Side-chain recognition between a nanobody and a DUF1330 protein

The target, a DUF1330 domain-containing protein from Tritonibacter litoralis: MPVTVMAVTSVNEENPEALSTYLYLTTPLIHQAGGRVVRSYTVKHSLEGGDQAQTVTLIEYPSQDVVDRLFNSSEYAAIRPIREQAFCNYQVSIVE

The starting nanobody, numbered sequentially along its chain: QVQLVESGGGLVQAGGSLRLSCAASGYTFGIKTRGWFRQAPGKEREGVAAMNSSSGTTLYADSVKGRFTISRDKGKNTVYLQMDSLKPEDTATYYCAALVRRGALDVSLHWGQGTQVTVSS

This is the structural model for those sequences.
């Protein structure tokens, strides 16, 4: 059964090369797992809680098994240090 | 549009060397990261090497560190992969890849057609 993954991210504008490297490495992993971006939103301004530069991205995958394999893979584990440099905040969740 | 053309693949005995080239043309201004992936039969495509366009900073897969070197032509749209101490496990189709970034998370990843590298024992 298809699952939707929600990524809530704030880009670290002080390290744009890390973002580029992160996207270079993760884009083929997402594609190989059958993931596709179905929707993306960028916060225009916050109504409460102060302004935050955030993007919400919704990616649909064919099954929870492929999501689990992707996020538990050694390939993804090797990318985590770069991800931490690319984003000030990063949350990823399976959503309904 | 970005076009990527690889060359330099072939058949080589274990312990040998090859040098791959990848020329980029078209819309090259948006390229932020470029490098090499490879895919062996029955396996998924894996990253081999990457170079950031601005700084020239490099990254390698653990399996190729110390044996492979990514480099670039000075001020040009060509990157190279020098592959030394080749092993039969390095046998794969090698793909040049370029990440174009137009906005924060608005990206596209462009691929060459691939070049075959075969390492015999």
């Amino acid at each position: 059964m298809p699952v939707t993954v929600m990524a809530v991210t704030s880009v670290n504008e002080e390290n744009p090369e890390a973002l580029s490297t992160y996207l270079y490495l993760t884009t083929p992993l997402i594609h190989q797992a059958g993931g596709r971006v179905v929707r993306s939103y960028t916060v225009k301004h916050s109504l409460e809680g102060g302004d935050q530069a955030q993007t919400v991205t919704l990616i649909e995958y064919p099954s929870q098994d492929v999501v689990d394999r992707l996020f538990n893979s050694s390939e993804y584990a090797a990318i985590r240090p770069i991800r931490e440099q690319a984003f000030c905040n990063y949350q990823v969740s399976i959503v309904e | 549009q970005v076009q990527l053309v690889e060359s330099g693949g072939g058949l080589v005995q274990a312990g040998g060397s090859l040098r791959l080239s990848c020329a980029a043309s078209g819309y090259t201004f948006g390229i932020k990261t470029r490098g090499w992936f490879r895919q062996a039969p029955g396996k998924e495509r894996e990253g081999v090497a990457a170079m950031n366009s601005s700084s020239g900073t490099t990254l390698y897969a653990d399996s190729v560190k110390g044996r492979f070197t990514i480099s670039r032509d000075k001020g040009k749209n060509t990157v190279y992969l020098q592959m030394d101490s080749l092993k039969p496990e390095d046998t794969a189709t090698y793909y040049c890849a370029a990440l174009v970034r137009r906005g924060a998370l608005d990206v596209s990843l462009h691929w060459g057609q691939g070049t075959q590298v075969t390492v015999s024992s």

The site is a helical stretch of the target, from Glu17 to Gln32, together with neighboring strands. The nanobody meets it with its three CDR loops and part of its framework. All structures and binding effects here come from computation rather than measurement. Each design is compared with its parent, the best sequence so far, and is discarded unless it improves on it.

Following Gly35Asp/Ala97Val/Leu109Tyr, predicted binding to the target is greatly reduced. In the parent, all three residues meet target Tyr24: Gly35 of CDR1 through a backbone hydrogen bond, Ala97 and Leu109 of CDR3 through packing. Leu109 also covers target Thr27 and Pro28. The variant cannot be placed reliably on the target. Three larger side chains may crowd the tyrosine, though no single swap can be blamed.

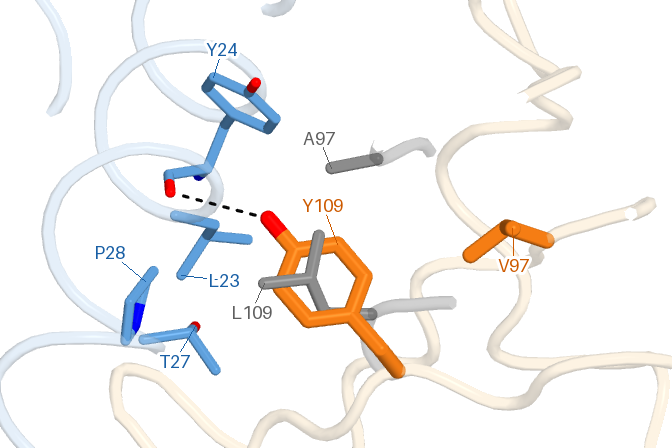
Leu109Tyr and Ala97Val near target Tyr24, Thr27 and Pro28, with old side chains in gray, new ones in orange and target residues in blue. Here and below, any dashes link polar atoms that lie close in one sampled model; the description keeps to bonds found in a majority of the models.

Per the model, Leu105Arg probably impairs recognition of the target severely. The CDR3 leucine lies against target Leu19, Leu23 and Thr55, and with arginine no dependable complex emerges. A long, charged side chain is likely a poor match for this largely nonpolar patch.

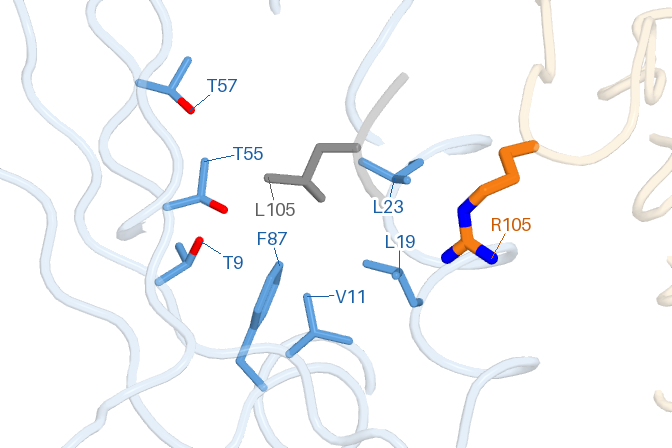
Leu105Arg, overlaid on the parent's pose, near target Leu19, Leu23 and Thr55.

With Leu99Phe applied, predicted binding is much weaker. Leu99 of CDR3 nestles among target Ser20, Leu23 and Tyr24, whereas the variant's position is uncertain. Phenylalanine is also hydrophobic, so the difficulty is presumably the size and shape of its rigid ring.

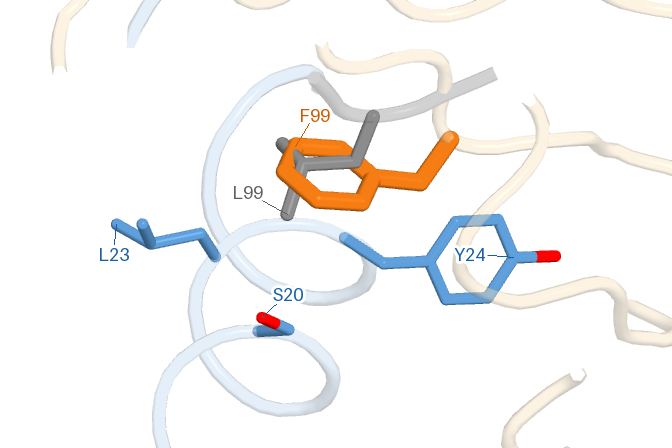
Leu99Phe beside target Ser20, Leu23 and Tyr24.

Under Ala50Val/Ser55Tyr/Leu105Ile, modelled binding is far worse. In CDR2, Ala50 touches target Tyr24, and Ser55 hydrogen-bonds to target Glu17 through both backbone and side chain. The swaps enlarge these small residues and move the branch point of the side chain at 105. With no trustworthy structure of the complex, their effects cannot be separated.

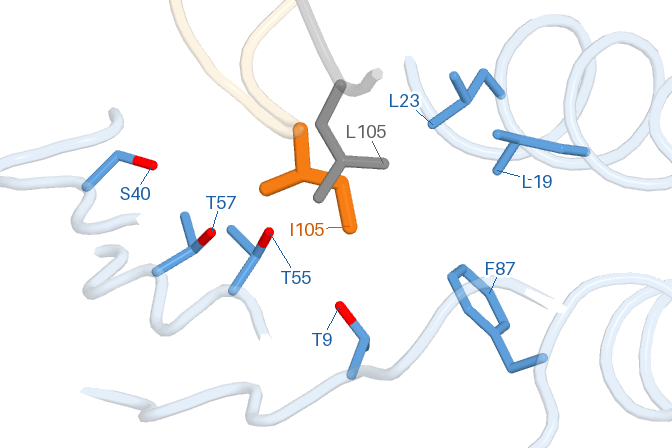
Leu105Ile near target Leu19, Leu23 and Thr55.

Following Thr33Ile/Leu99Ile/Leu105Ala, predicted binding falls sharply, and the model finds no convincing fit. Thr33 of CDR1, which adjoins target Tyr24, loses its hydroxyl. The side chain at 99 changes shape against the target helix, and that at 105 loses most of the carbon that covered target Leu19 and Leu23. Any of these could contribute.

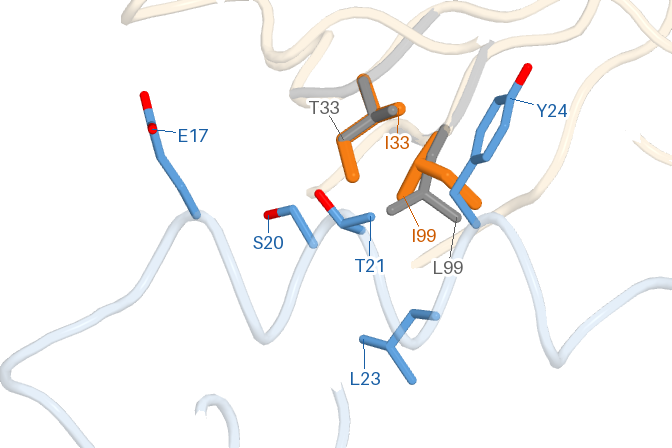
Leu99Ile and Thr33Ile, overlaid on the parent's pose, near target Ser20, Thr21, Leu23 and Tyr24.

Per the model, Ala104Leu probably enhances recognition of the target. The CDR3 alanine only grazes target Leu19 and Leu23, while leucine reaches Val11 on a target strand. The gain plausibly comes from burying nonpolar surface that a methyl group is too short to cover. This design becomes the parent.

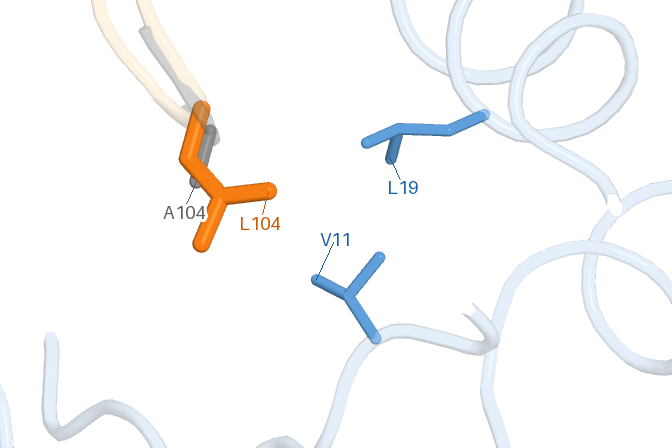
Ala104Leu beside target Val11 and Leu19.

With Gly35Glu applied, binding is expected to be greatly reduced. Glycine brings its backbone within hydrogen-bonding distance of target Tyr24, and the glutamate variant has no well-defined complex. So close an approach may leave no room for a side chain.

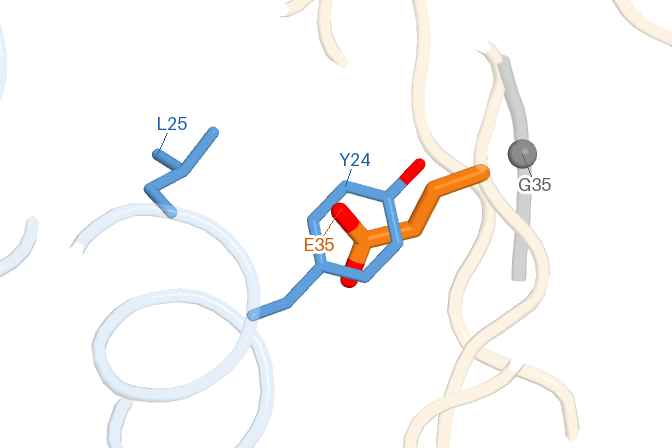
Gly35Glu, overlaid on the parent's pose, near target Tyr24 and Leu25.

Under Thr33Ile/Arg101Glu, computed binding is much worse, and the nanobody's placement becomes doubtful. Arg101 of CDR3 hydrogen-bonds to target Ser20. Glutamate reverses its charge near a helix that already carries the acidic Glu17, which could be unfavorable. The isoleucine beside target Tyr24 may equally be responsible.

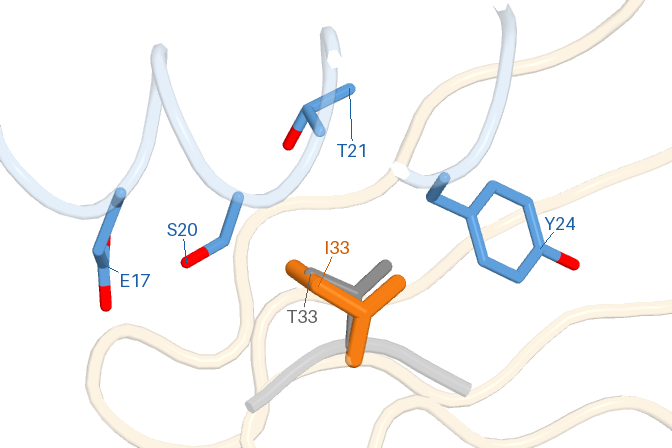
Thr33Ile, overlaid on the parent's pose, near target Ser20, Thr21 and Tyr24.

Following Gly35Asn, predicted binding is again greatly reduced, with no reliable complex. Asparagine is neutral and shorter than glutamate, so charge alone cannot explain the sensitivity here. The backbone contact with target Tyr24 more likely depends on glycine's small size or its conformational freedom.

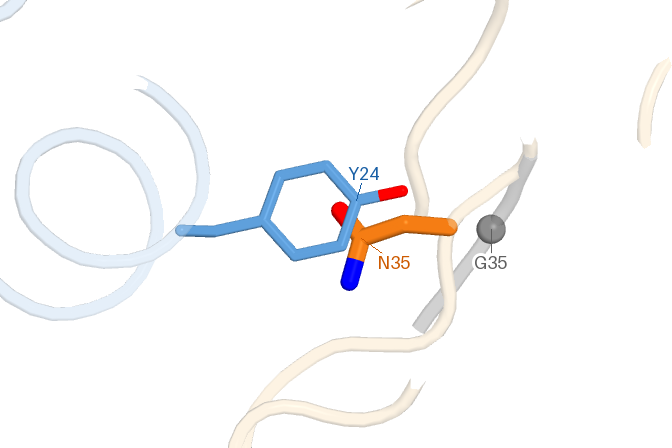
Gly35Asn, overlaid on the parent's pose, beside target Tyr24.

Per the model, Thr33Asn/Ser54Thr/Leu99Gln probably weakens recognition drastically. Ser54 of CDR2 has only a marginal contact with target Glu17, but Thr33 and Leu99 both border target Tyr24. Putting polar amides against that ring may be costly, although the variant gives no credible structure in which to check this.

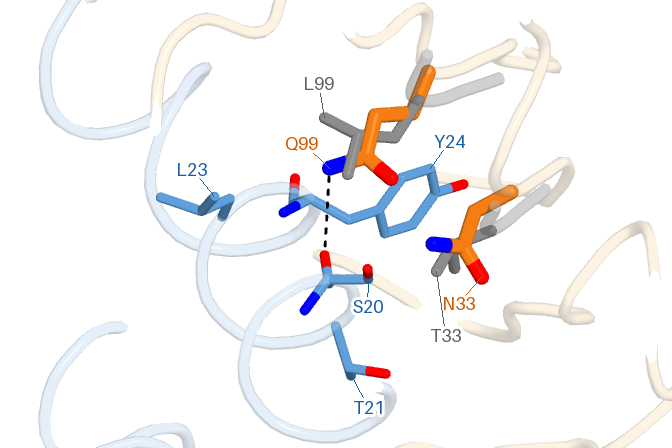
Leu99Gln and Thr33Asn near target Ser20, Leu23 and Tyr24.

With Ala50Ile applied, predicted binding is reduced. Isoleucine keeps alanine's contact with target Tyr24 and adds one with Leu25. However, two framework residues lose backbone hydrogen bonds, Ala49 to target Tyr24 and Arg45 to target Gln32. The added bulk seems to wedge the surfaces apart, so that a local gain costs more elsewhere.

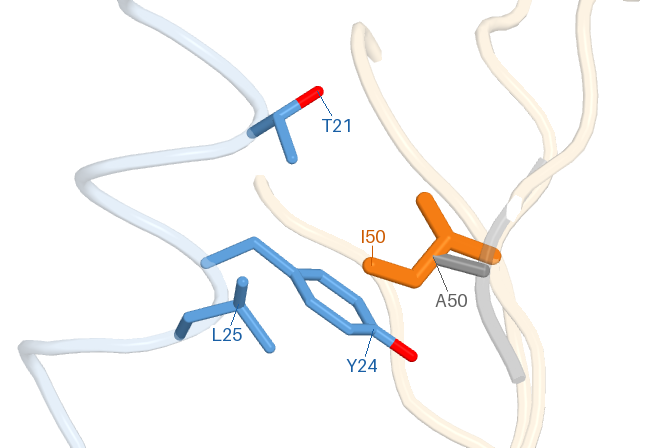
Ala50Ile beside target Thr21, Tyr24 and Leu25.

Under Val107Ala, modelled binding is essentially unaffected. In this parent the CDR3 valine merely brushes target Leu23 and Thr27. Alanine stays loosely near Leu23, and the nanobody's Arg101 now also rests against that leucine. Valine apparently contributes little, but removing it brings no advantage, and the parent is retained.

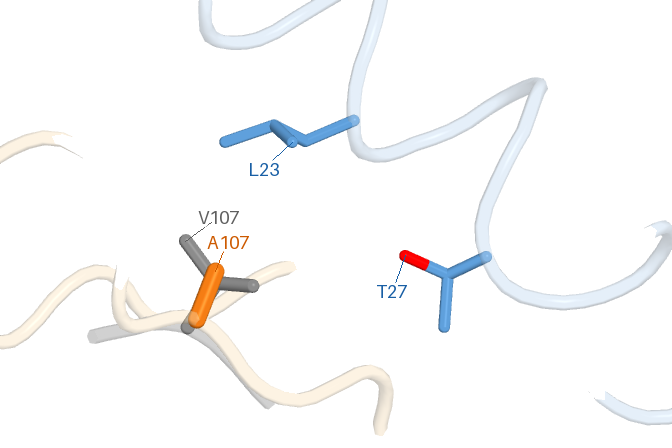
Val107Ala near target Leu23 and Thr27.

Following Lys32Leu/Leu59Tyr, predicted binding is reduced. Position 32 of CDR1 remains at the fringe of target Ser20 with either side chain. In CDR2, Tyr59 makes firm contact with target Thr21, Leu25 and Ile82, which leucine only skims. The contacts do not explain the decline, and either swap could be its source.

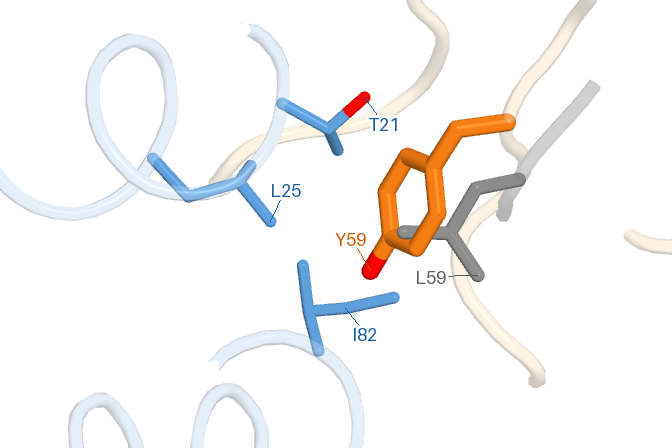
Leu59Tyr beside target Thr21, Leu25 and Ile82.

Per the model, Asn52Thr/Arg101Met/Leu105Gln probably enhances recognition of the target. In CDR2, Asn52 touches target Glu17 and hydrogen-bonds to Thr21, whereas Thr52 both touches and hydrogen-bonds to Glu17. Met101 gives up arginine's bond to target Ser20 and lies along Leu19, Ser20 and Leu23, a surface suited to a flexible nonpolar chain. Gln105 leaves target Thr55 to meet Ser40 and hydrogen-bond to Thr42.

The rest of the interface adjusts too. In CDR1, Lys32 closes on target Ser20, while Thr33 hydrogen-bonds to that serine and touches target Thr21. The nanobody's Leu104 and Leu109 lose their contacts with target Val11 and Tyr24, respectively. The credit belongs to the three swaps as a set, and all pass into the new parent.

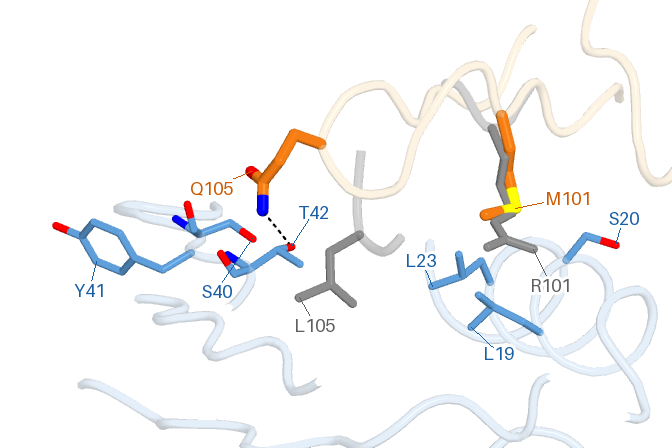
Leu105Gln and Arg101Met near target Leu19, Ser20, Leu23, Ser40 and Thr42, with the old binder overlaid on the new pose.

With Ser55Asp applied, binding is predicted to weaken. Serine's hydrogen bonds to target Glu17 give way to a close approach between two negative charges. The nanobody's Thr52 also loses its bond to Glu17, and Ser54 trades a backbone bond to it for a side-chain one. Repulsion probably unsettles the whole group of donors around the glutamate.

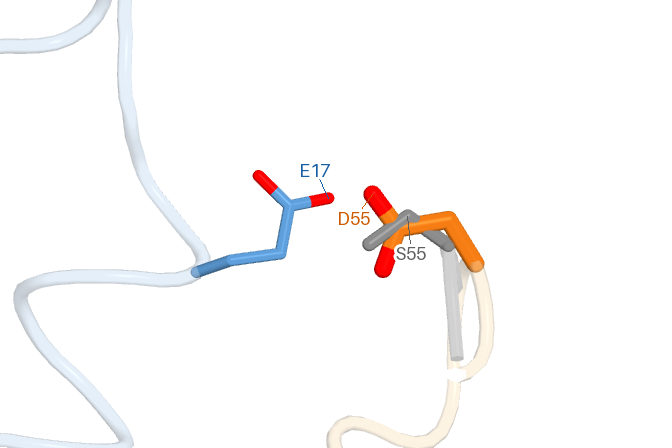
Ser55Asp beside target Glu17.

Under Thr52Arg, computed binding is far worse. A positive charge might seem a natural partner for target Glu17, yet the variant has no dependable placement. Threonine touches and hydrogen-bonds to the glutamate at short range, and the compact asparagine also fits here, so arginine is probably too long for the space.

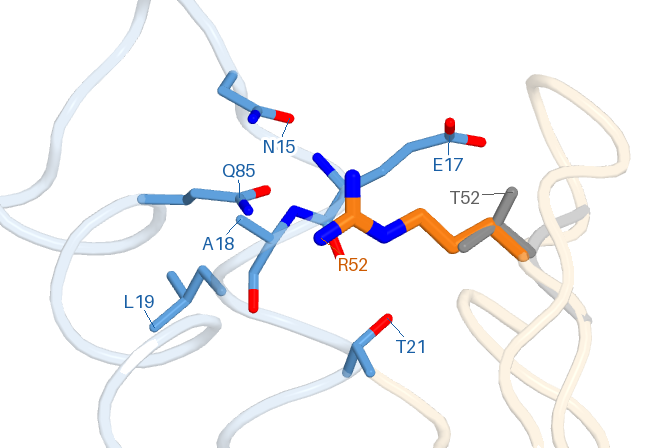
Thr52Arg, overlaid on the parent's pose, near target Asn15, Glu17 and Thr21.

Following Gln105Leu/Val107Phe, predicted binding is enhanced. The restored Leu105 gives up glutamine's hydrogen bond to target Thr42 and lies against Ser40, Tyr41 and Thr55. Phe107 contacts target Leu23, as valine does in this parent, but offers a broader face. The nanobody's Leu104 gains target Thr55 and Leu109 regains Tyr24, while Ser54 and Leu59 lose packing against target Glu17 and Ile82, respectively. Better nonpolar packing across CDR3 is a plausible cause, and both swaps are carried forward.

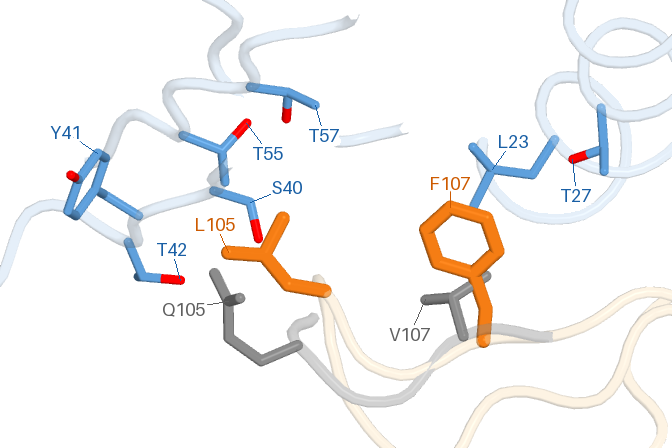
Gln105Leu and Val107Phe near target Leu23, Ser40, Tyr41, Thr42 and Thr55.

Per the model, Gly35Gln/Ser53Leu probably impairs recognition severely, leaving the complex unresolved. Ser53 of CDR2 is only just within reach of target Glu17, while Gly35 holds its backbone bond to target Tyr24. The leucine's effect is unknown, but the result agrees with every other attempt to put a side chain at 35.

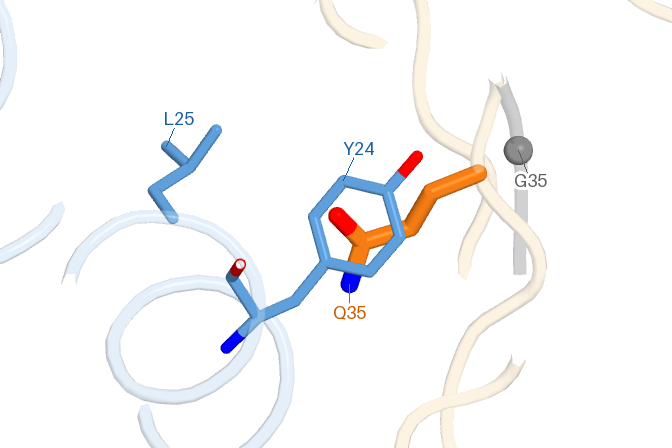
Gly35Gln, overlaid on the parent's pose, near target Tyr24 and Leu25.

With Phe107Leu applied, predicted binding is reduced. Leucine still meets target Leu23, and the nanobody's Ser54 regains packing against target Glu17. However, Leu104 and Leu105 both lose target Thr55, and Leu105 also loses Tyr41. The aromatic ring appears to hold neighboring CDR3 residues against the target's strands, a role its own contact would not reveal.

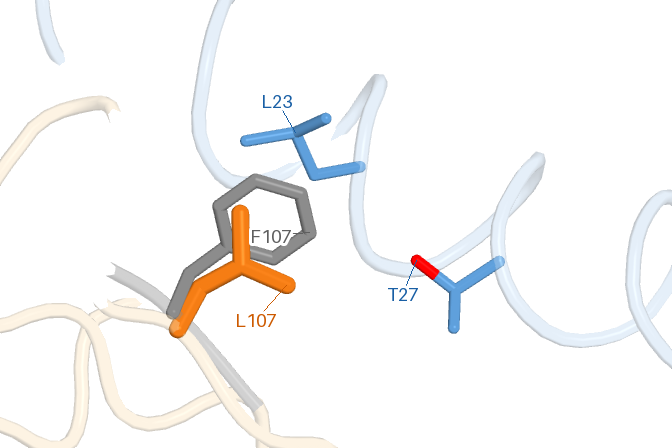
Phe107Leu near target Leu23 and Thr27.

The best design is therefore the starting nanobody with Asn52Thr/Arg101Met/Ala104Leu/Val107Phe, position 105 having returned to leucine. It is predicted to bind far better than the start, and its interface is modelled with confidence.

Its sequence: QVQLVESGGGLVQAGGSLRLSCAASGYTFGIKTRGWFRQAPGKEREGVAAMTSSSGTTLYADSVKGRFTISRDKGKNTVYLQMDSLKPEDTATYYCAALVMRGLLDFSLHWGQGTQVTVSS

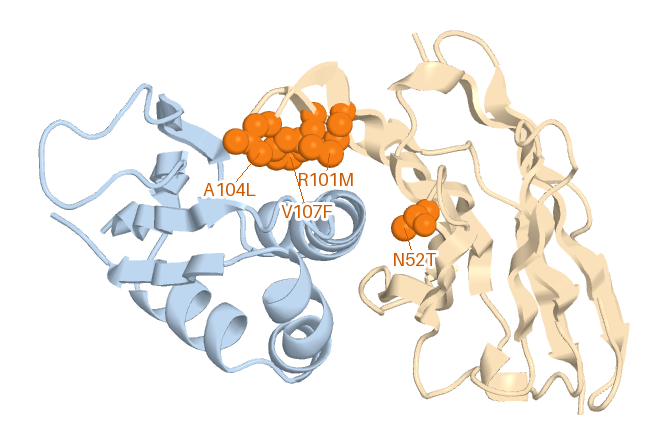
The whole final complex, with the target in pale blue, the nanobody in pale orange and the side chains that differ from the start as orange spheres.

The predictions favor a close, undisturbed fit around target Tyr24. The nanobody's Gly35, Trp36 and Ala49 hydrogen-bond to it through their backbones, and Thr33, Phe37, Ala50, Ala97, Leu99 and Leu109 surround it. Glycine at 35, alanine at 50 and leucine at 99 each outperform the larger residues tested singly. Thr33 also hydrogen-bonds to target Ser20 and Thr21, though it is never swapped alone. The framework contacts, from Phe37 and Trp111 to target Pro28 and from Glu44 and Arg45 to target Gln32, persist in the best design but are not tested directly.

At target Glu17, the predictions favor short, neutral hydrogen-bond donors, as in the nanobody's Thr52, Ser54 and Ser55. Over target Leu19, Leu23 and the adjacent strands, they favor a nonpolar CDR3, with methionine at 101, leucines at 104 and 105, and phenylalanine at 107. Glutamine at 105 also appears in an improved design, so some neutral polarity is tolerated there. They disfavor added bulk around target Tyr24, an acid facing target Glu17, and arginine at nanobody position 52 or 105.